An exposed β-strand offers a binder a row of backbone hydrogen bonds, but backbone is much the same in every protein, so recognition must also draw on the side chains around it. On the CBM-cenC domain-containing protein from Pseudomonas, one such strand runs from glycines and alanines into bulkier residues, beside a sheet face bearing aromatic rings and charges of both signs. A binder has to suit these different surfaces at once.

The target sequence is: MTNLIQNGTFQNAQLHPWTFRGENPSFKFIRDTDSTTGGFCIELTPNNGRPIFLEQDIRMNWPGTFEFEAKRVAPSGEDAEFTLGISYGTSTGGGAAIYEQRTVASEWERFSLSVTESDNPIVSGSVMVDVSDRTKDGSKRDMKTTGILTPVLFRNFAFEQPKDK

The starting design, a 79-residue minibinder, is: KKKRIRFEMFFKRKKGSFLFKVKFPDGSYFLFKVNKKNKKLKLIKFKGKGKISEKEIELIFRNLEYFVYRYFDIKIKRR

Backbone model:
Amino acid sequence: MTNLIQNGTFQNAQLHPWTFRGENPSFKFIRDTDSTTGGFCIELTPNNGRPIFLEQDIRMNWPGTFEFEAKRVAPSGEDAEFTLGISYGTSTGGGAAIYEQRTVASEWERFSLSVTESDNPIVSGSVMVDVSDRTKDGSKRDMKTTGILTPVLFRNFAFEQPKDK
Amino acid sequence: KKKRIRFEMFFKRKKGSFLFKVKFPDGSYFLFKVNKKNKKLKLIKFKGKGKISEKEIELIFRNLEYFVYRYFDIKIKRR
């Protein structure tokens, strides 16, 4: 298995090569007290229903599994929600993505999402997590509920792919 | 107990547009068209046996908007 994600443990509280797609992301690094290598968790705070996509391009050339651990930051009154996704392009100029919304409680939980096959050769890929579970487009209720912002901690990102073809 | 919302999205290029098939695990799907020139998103078809919640629809739009912007540099408009 080959891990295609760079900086999945946020060594030295560094973001690179991860990037955000969204407005004014609210994040910080928290030391991972379970880490034996001195890594960090990244804490993402929902941005009032606006998108905050933490993303990384990966050299995906084969199906694989995106995985990480996550928990909500107490003491929120409700479980936090986030979306995880894998997207990829194919040699034919098309592509696909898989997206999944999950809830996350206050204890560390392992999440995974897999691409198991592709009809056409994969030539590019990307992974993402997003702590805003809805857009504000057309919904006034989302703006009222955003007064309860529940951050999510993420750690130990990996994308595992077979080593050899 | 806790519901999780999962969908797959497939796209192909057409002259002047992109077509997206958004498929749920139960086989239900949406077909969307994004016009490259005016950046408008249009629902072409929905096929399914169950009701699709407002939360599911918003999740689809959020991730479709993300995908289209991420890969095609188009900020789509729902209106």
């Amino acid at each position: 298995m080959t891990n295609l994600i760079q900086n999945g443990t946020f060594q030295n509280a560094q973001l690179h090569p991860w990037t955000f797609r969204g407005e004014n992301p609210s994040f910080k690094f928290i030391r991972d007290t379970d880490s034996t290598t001195g890594g960090f968790c990244i804490e993402l705070t929902p941005n009032n229903g606006r998108p905050i996509f933490l993303e990384q391009d990966i050299r995906m050339n084969w199906p694989g599994t995106f995985e990480f651990e996550a928990k909500r930051v107490a003491p929120s009154g409700e479980d936090a929600e986030f979306t995880l996704g894998i997207s990829y392009g194919t040699s034919t100029g098309g592509g696909a993505a898989i997206y999944e919304q999950r809830t996350v409680a206050s204890e560390w939980e392992r999440f995974s999402l897999s691409v198991t096959e592709s009809d056409n050769p994969i030539v590019s890929g990307s992974v993402m997590v997003d702590v805003s579970d809805r857009t504000k487009d057309g919904s006034k209720r989302d703006m009222k509920t955003t007064g309860i912002l529940t951050p999510v901690l993420f750690r130990n990102f990996a994308f595992e792919q077979p080593k050899d073809k | 107990k806790k519901k999780r919302i999962r969908f797959e999205m497939f796209f192909k290029r057409k002259k002047g547009s992109f077509l997206f098939k958004v498929k749920f695990p139960d086989g239900s799907y949406f077909l969307f068209k994004v016009n490259k020139k005016n950046k408008k998103l249009k629902l072409i078809k929905f096929k399914g046996k169950g009701k699709i919640s407002e939360k599911e629809i918003e999740l689809i739009f959020r991730n479709l908007e993300y995908f289209v912007y991420r890969y095609f540099d188009i900020k789509i408009k729902r209106r």

Every structure here, and every gain, loss or lack of change, is estimated by computation rather than measured.

The binder's first strand pairs with the target strand, its Ile5, Phe7, Met9 and Phe11 making backbone hydrogen bonds to target Gln101, Tyr99, Ala97 and Gly95 respectively. A binder helix lies across the neighbouring sheet, where its Lys55, Arg62 and Arg70 meet carboxylates and its Tyr66, Phe67 and Tyr71 lay their rings on the surface. Each step mutates the template, meaning the best design so far, and is judged against it.

The first step, Arg6Asn/Arg78His, is predicted to be severely damaging. Binder Arg6 lies against target Glu100 and forms a salt bridge with it, whereas the short, neutral asparagine only grazes that stretch of strand. Position 78 has no lasting contact with the target in either form, so position 6 is the likelier cause, although the two are not tested apart.

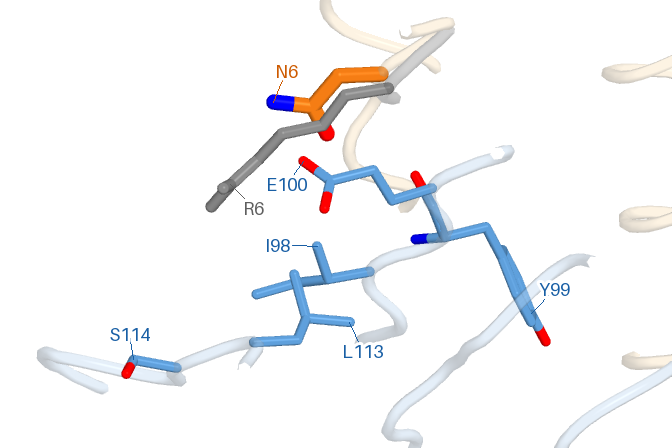
Arg6Asn beside target Ile98, Tyr99 and Glu100, with the old side chain in gray, the new one in orange and target residues in blue. The close-ups each come from a single predicted structure, whose polar contacts are dashed; a bond that most other predictions lack is treated as absent in the text.

Lys3Ile is predicted to be damaging. Binder Lys3 sits in a loop with no settled partner on the target. The isoleucine gains a backbone hydrogen bond to target Gln101, but the binder also adopts a different pose, so that bond cannot be read as a simple addition to the old interface.

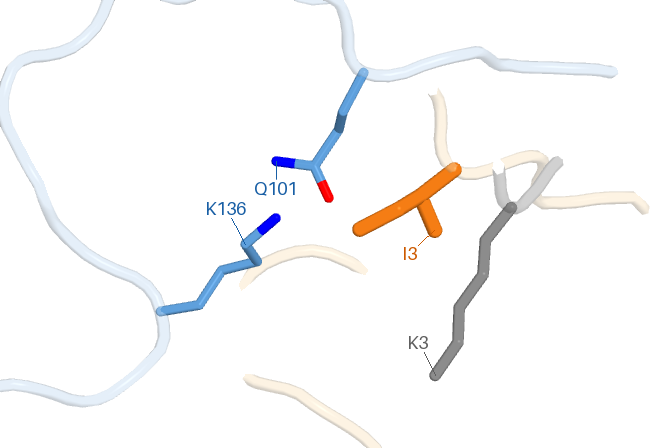
Lys3Ile near target Gln101 and Lys136, with the old binder superimposed on the new pose.

Phe11Trp is predicted to be advantageous. The phenylalanine rests on target Gly94 and Gly95; tryptophan keeps these contacts and the backbone bond to Gly95, and extends to target Tyr88 and Ala96. Glycines leave the peptide backbone uncovered, and the broad indole probably covers this flat patch better than a phenyl ring does. The Trp11 design becomes the template.

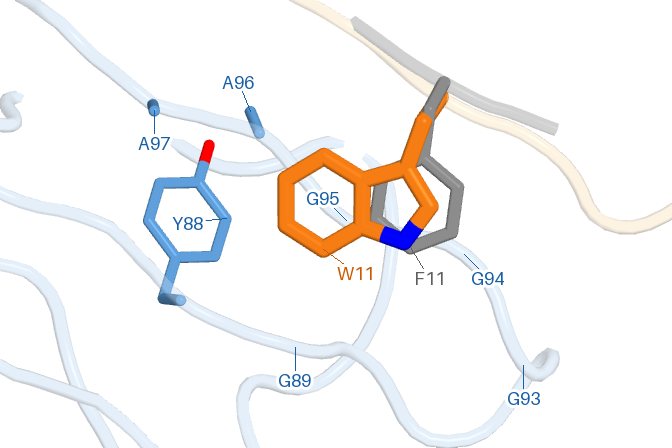
Phe11Trp with target Tyr88 and the stretch from Gly93 to Ala97.

For Arg4Trp/Asn63Trp, the predicted effect is damaging. In the binder's loop, Trp4 still touches target Glu100 and Arg102 while removing a positive charge close to the latter. On the helix, Asn63 touches target Tyr99, and Trp63 spreads further to Thr83, Glu100 and Gln101, hydrogen bonding to Thr83. These apparently favorable contacts do not explain the loss.

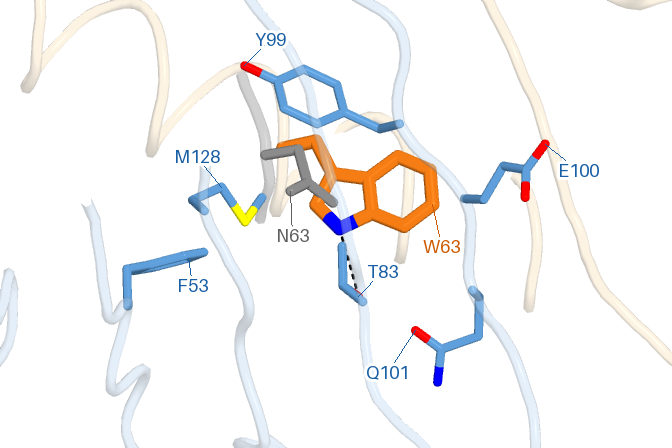
Asn63Trp among target Thr83, Tyr99, Glu100 and Gln101.

Arg62Met is also predicted to be damaging. From the binder helix, the arginine forms a salt bridge with target Asp130 and hydrogen bonds to the backbone of target Gly49 and Arg50. Methionine merely leans on target Pro51, and this nonpolar contact seems a poor exchange for the charge and donors of a guanidinium group.

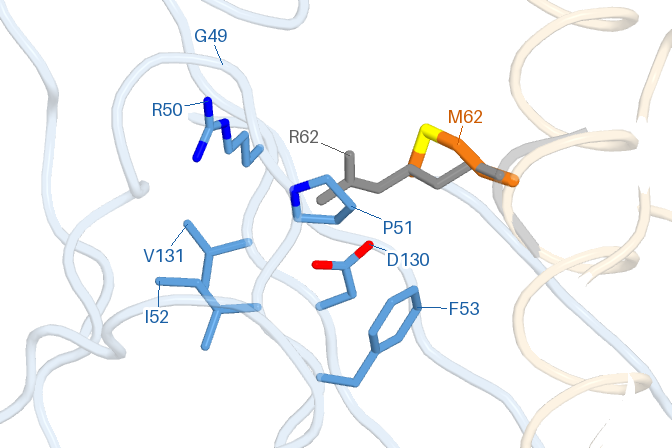
Arg62Met beside target Gly49, Arg50, Pro51 and Asp130.

The pair Phe7Leu/Lys55Tyr is predicted to be highly damaging. Leu7 keeps the backbone bond to target Tyr99 but loses the packing that the phenyl ring supplies. Tyr55 reduces a salt bridge with target Glu81 to a hydrogen bond, and binder Arg62 lets go of target Gly49. Either mutation could account for the decline.

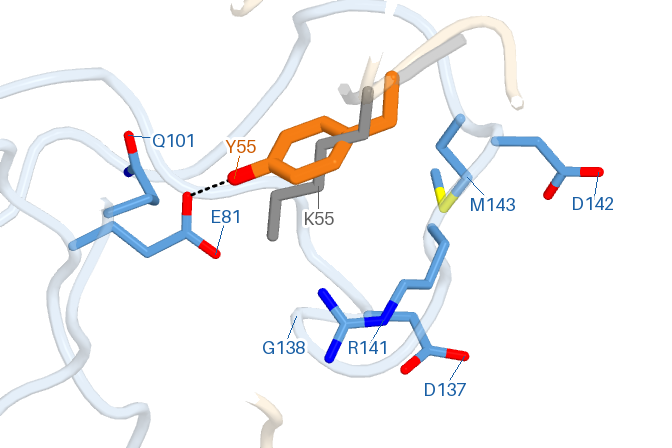
Lys55Tyr near target Glu81, Gln101 and Arg141.

Arg70Lys is predicted to be tolerated, with essentially no change. Lysine reproduces the arginine's salt bridges to target Glu55 and Asp57 and its contact with target Arg21, though binder Tyr71 loses a hydrogen bond to target Ser126. A positive charge on a long, flexible chain appears sufficient here. With nothing gained, the template keeps Arg70.

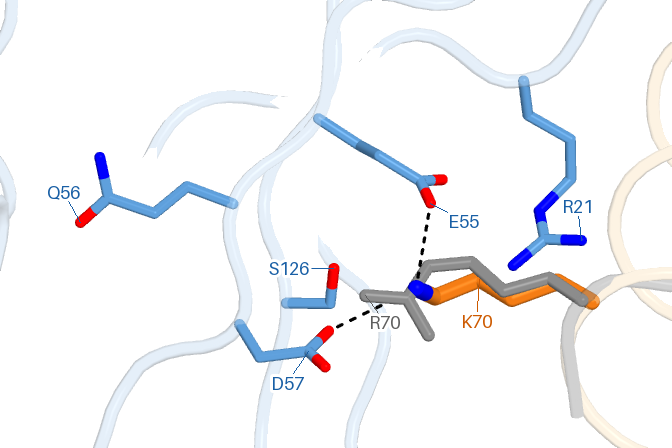
Arg70Lys with target Arg21, Glu55 and Asp57.

Combining Phe10Arg/Lys55Trp is predicted to be severely damaging. Binder position 10 touches target Ala96 with either side chain. Trp55, however, gives up the salt bridge to target Glu81 and settles against target Arg134 and Gly138. The lost ion pair is a plausible cause, but a cost from Arg10 cannot be excluded.

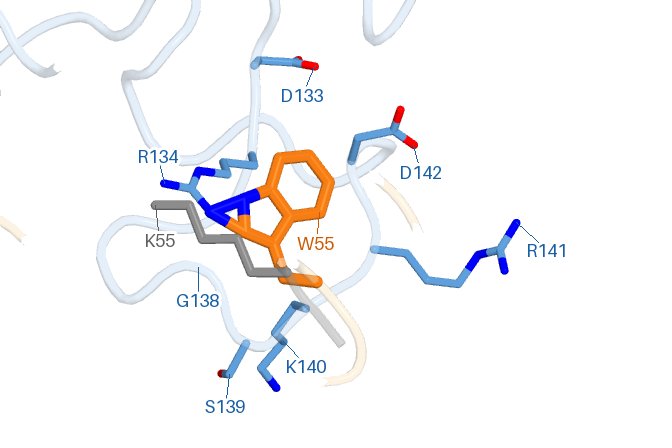
Lys55Trp beside target Arg134, Gly138 and neighbouring residues.

Met9Ile/Trp11Tyr has a strongly damaging predicted effect. Ile9 retains the backbone bond to target Ala97 and adds contact with target Tyr99. Tyr11 stays over the target's glycines and hydrogen bonds to Gly94, but no longer reaches Tyr88 or Ala96 and loses the backbone pairing with Gly95. A loosened strand end may be responsible, although the step does not separate the mutations.

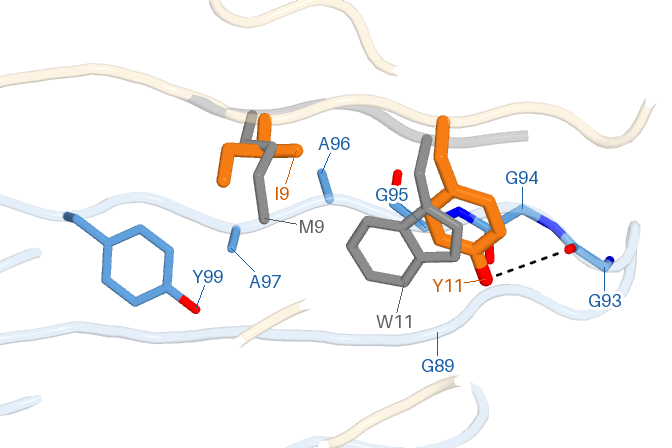
Met9Ile/Trp11Tyr along target Gly94, Gly95, Ala96, Ala97 and Tyr99.

Arg4Asn/Arg62Tyr is predicted to be damaging. Asn4 replaces a close approach of like charges with a hydrogen bond to target Arg102. Tyr62 lies against target Pro51 and Arg134, forfeiting the salt bridge to Asp130 and the bonds to the Gly49 and Arg50 backbone. The resemblance to Arg62Met suggests that packing again fails to replace the arginine's polar interactions.

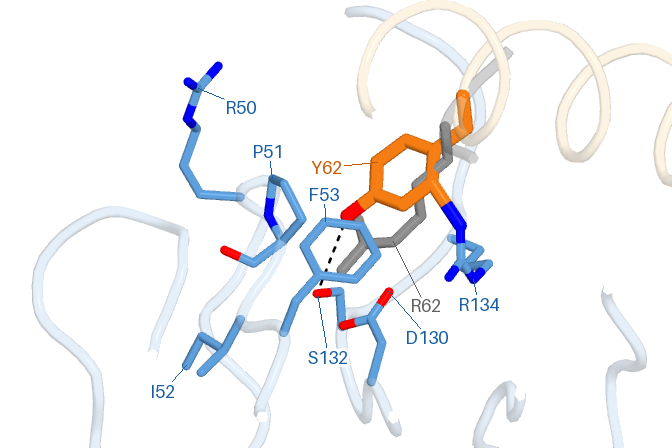
Arg62Tyr among target Pro51, Asp130 and Arg134.

On its own, Phe7Lys is predicted to be severely damaging. The backbone bond to target Tyr99 survives, but the packing against that residue disappears. The binder helix suffers too: Lys55, Leu59 and Arg62 lose their respective contacts with target Glu81, Gln101 and Asp130. The phenyl ring may therefore help seat the helix as well as the strand.

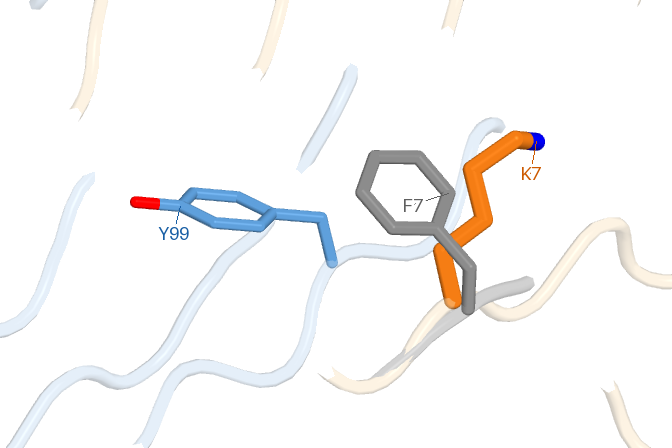
Phe7Lys next to target Tyr99.

Phe10Tyr is predicted to be tolerated, leaving the design about level with the template. Either ring rests on target Ala96, and the added hydroxyl finds no partner on the target. New contacts elsewhere, from binder Lys2 to target Asp79 and binder Glu8 to target Ile98, bring no evident benefit. Phe10 stays.

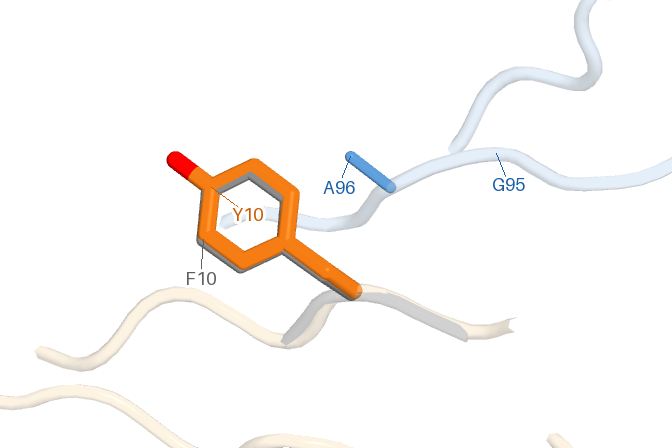
Phe10Tyr beside target Gly95 and Ala96.

With Ile5Gln, the prediction is a highly damaging change. Both residues pair through their backbone with target Gln101, but the adjacent binder Arg4 loses touch with target Arg102. So modest a shift hardly explains the size of the effect. Isoleucine is β-branched and favors strands, so it may help hold this part of the binder in shape.

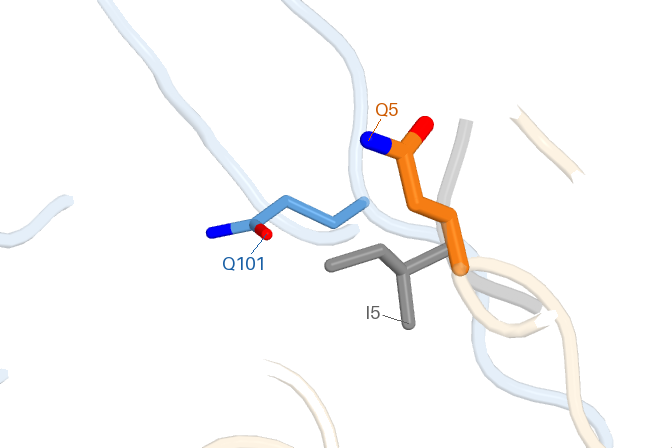
Ile5Gln next to target Gln101.

Ile5Val/Arg70Gly is predicted to be severely damaging. Valine preserves β-branching and the backbone bond to target Gln101. Gly70 makes a backbone hydrogen bond to target Arg21 but cannot bridge to target Glu55 or Asp57, and binder Arg62 parts from target Asp130 and Gly49. Glycine also tends to destabilize helices, making it the stronger suspect, though valine is not tested alone.

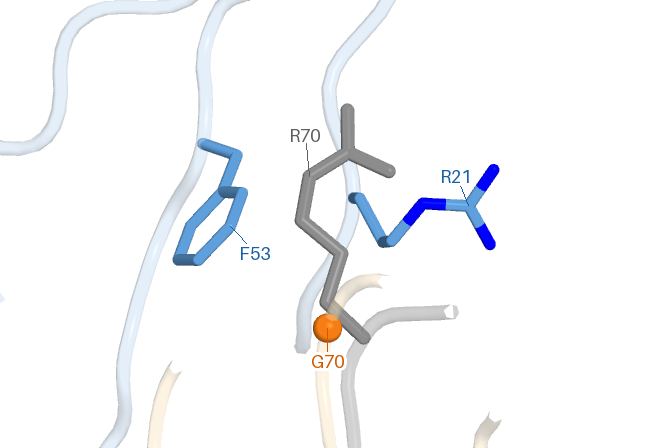
Arg70Gly near target Arg21 and Phe53, with the old binder superimposed on the new pose.

Phe7Tyr is predicted to be strongly damaging. Tyrosine keeps both the backbone bond and the packing with target Tyr99, so the contacts offer no explanation. One possibility is that the hydroxyl enters an enclosed space where it sheds water without finding a partner.

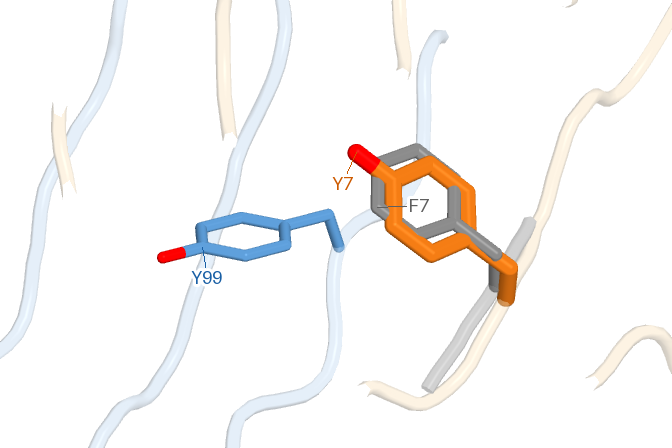
Phe7Tyr next to target Tyr99.

The double mutation Glu8Val/Trp11Asn is predicted to be highly damaging. Val8 makes firmer contact with target Ile98 than the glutamate does. Asn11 hydrogen bonds to target Gly95 and touches Gly94, but the indole's packing over Tyr88, Gly95 and Ala96 is gone, and several binder helix contacts rearrange. As with tyrosine at position 11, reduced coverage of the flat patch is a reasonable, unproven explanation.

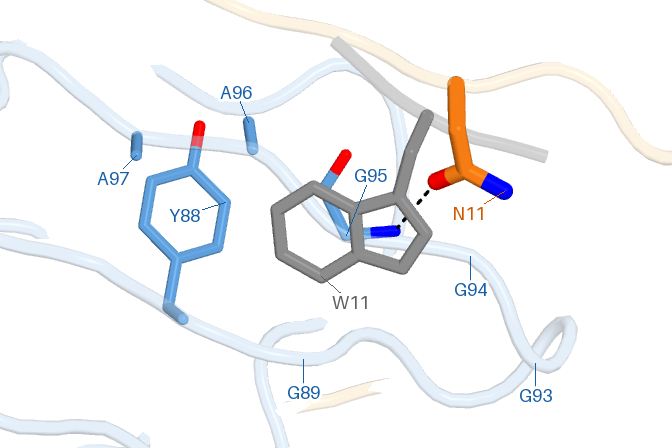
Trp11Asn with target Tyr88, Gly94, Gly95 and Ala96.

Arg6Lys/Leu59Phe is predicted to be advantageous. Binder Leu59 touches only target Gln101, whereas phenylalanine also reaches Thr83, Tyr99 and Glu100. Lys6 gives up the salt bridge to target Glu100 but lies along both that residue and Ile98. Binder Tyr66 gains contact with target Tyr99, and binder Arg62 trades its bond to target Gly49 for contact with Pro51. Fuller packing around Tyr99 may underlie the gain, but neither mutation can claim it alone. Both join Trp11 in the template.

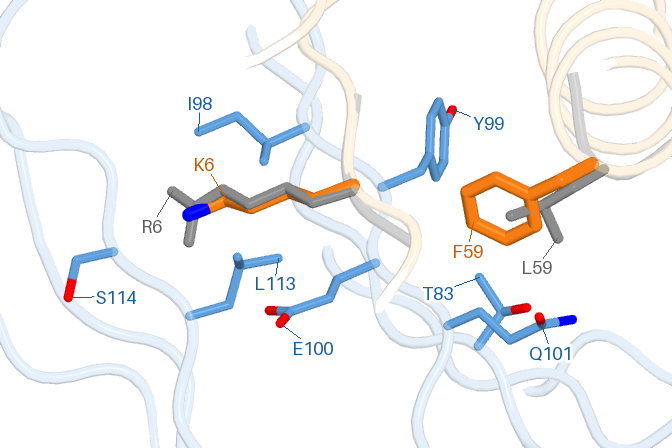
Arg6Lys/Leu59Phe with target Thr83, Ile98, Tyr99, Glu100 and Gln101.

Lys55Arg is predicted to be tolerated, making no appreciable difference. Arginine maintains the salt bridge to target Glu81 and adds a hydrogen bond to target Gln101. The shared charge apparently matters more than the extra bond, and the template keeps Lys55.

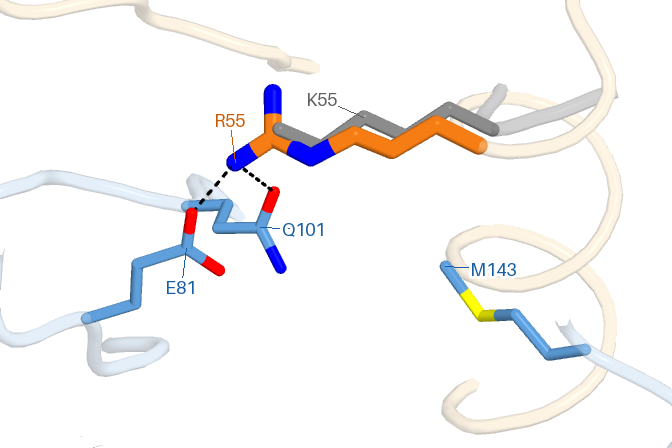
Lys55Arg near target Glu81, Gln101 and Met143.

The best design overall is Arg6Lys/Phe11Trp/Leu59Phe, which is predicted to improve on the start and has a confidently modelled interface.

Its sequence is: KKKRIKFEMFWKRKKGSFLFKVKFPDGSYFLFKVNKKNKKLKLIKFKGKGKISEKEIEFIFRNLEYFVYRYFDIKIKRR

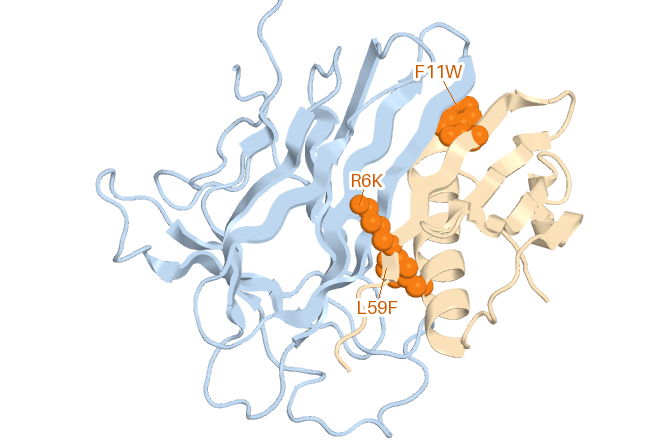
The whole final complex, with the target in pale blue, the binder in pale orange and the side chains of Arg6Lys/Phe11Trp/Leu59Phe as orange spheres.

The predictions favor a binder that pairs with the target strand from Gly95 to Gln101 and supports that pairing with well-matched side chains. On the binder strand, this means tryptophan at position 11 over the target's glycines, phenylalanine at 7 against target Tyr99, and isoleucine rather than glutamine at 5. Position 10 accepts phenylalanine or tyrosine. Lysine at 6 and phenylalanine at 59 are favored as a pair.

On the binder helix, the predictions favor positive charges facing the target's carboxylates: lysine or arginine at 55 for target Glu81, arginine at 62 for target Asp130, and either at 70 for target Glu55 and Asp57. Binder Tyr66, Phe67 and Tyr71 cover the sheet, though no step tests alternatives to them. The changes to avoid are neutral replacements for those cations and smaller residues at 11, both judged largely from paired mutations, and polar groups at 7, even a single hydroxyl. Added bulk or an added contact is not in itself a sign of better predicted binding.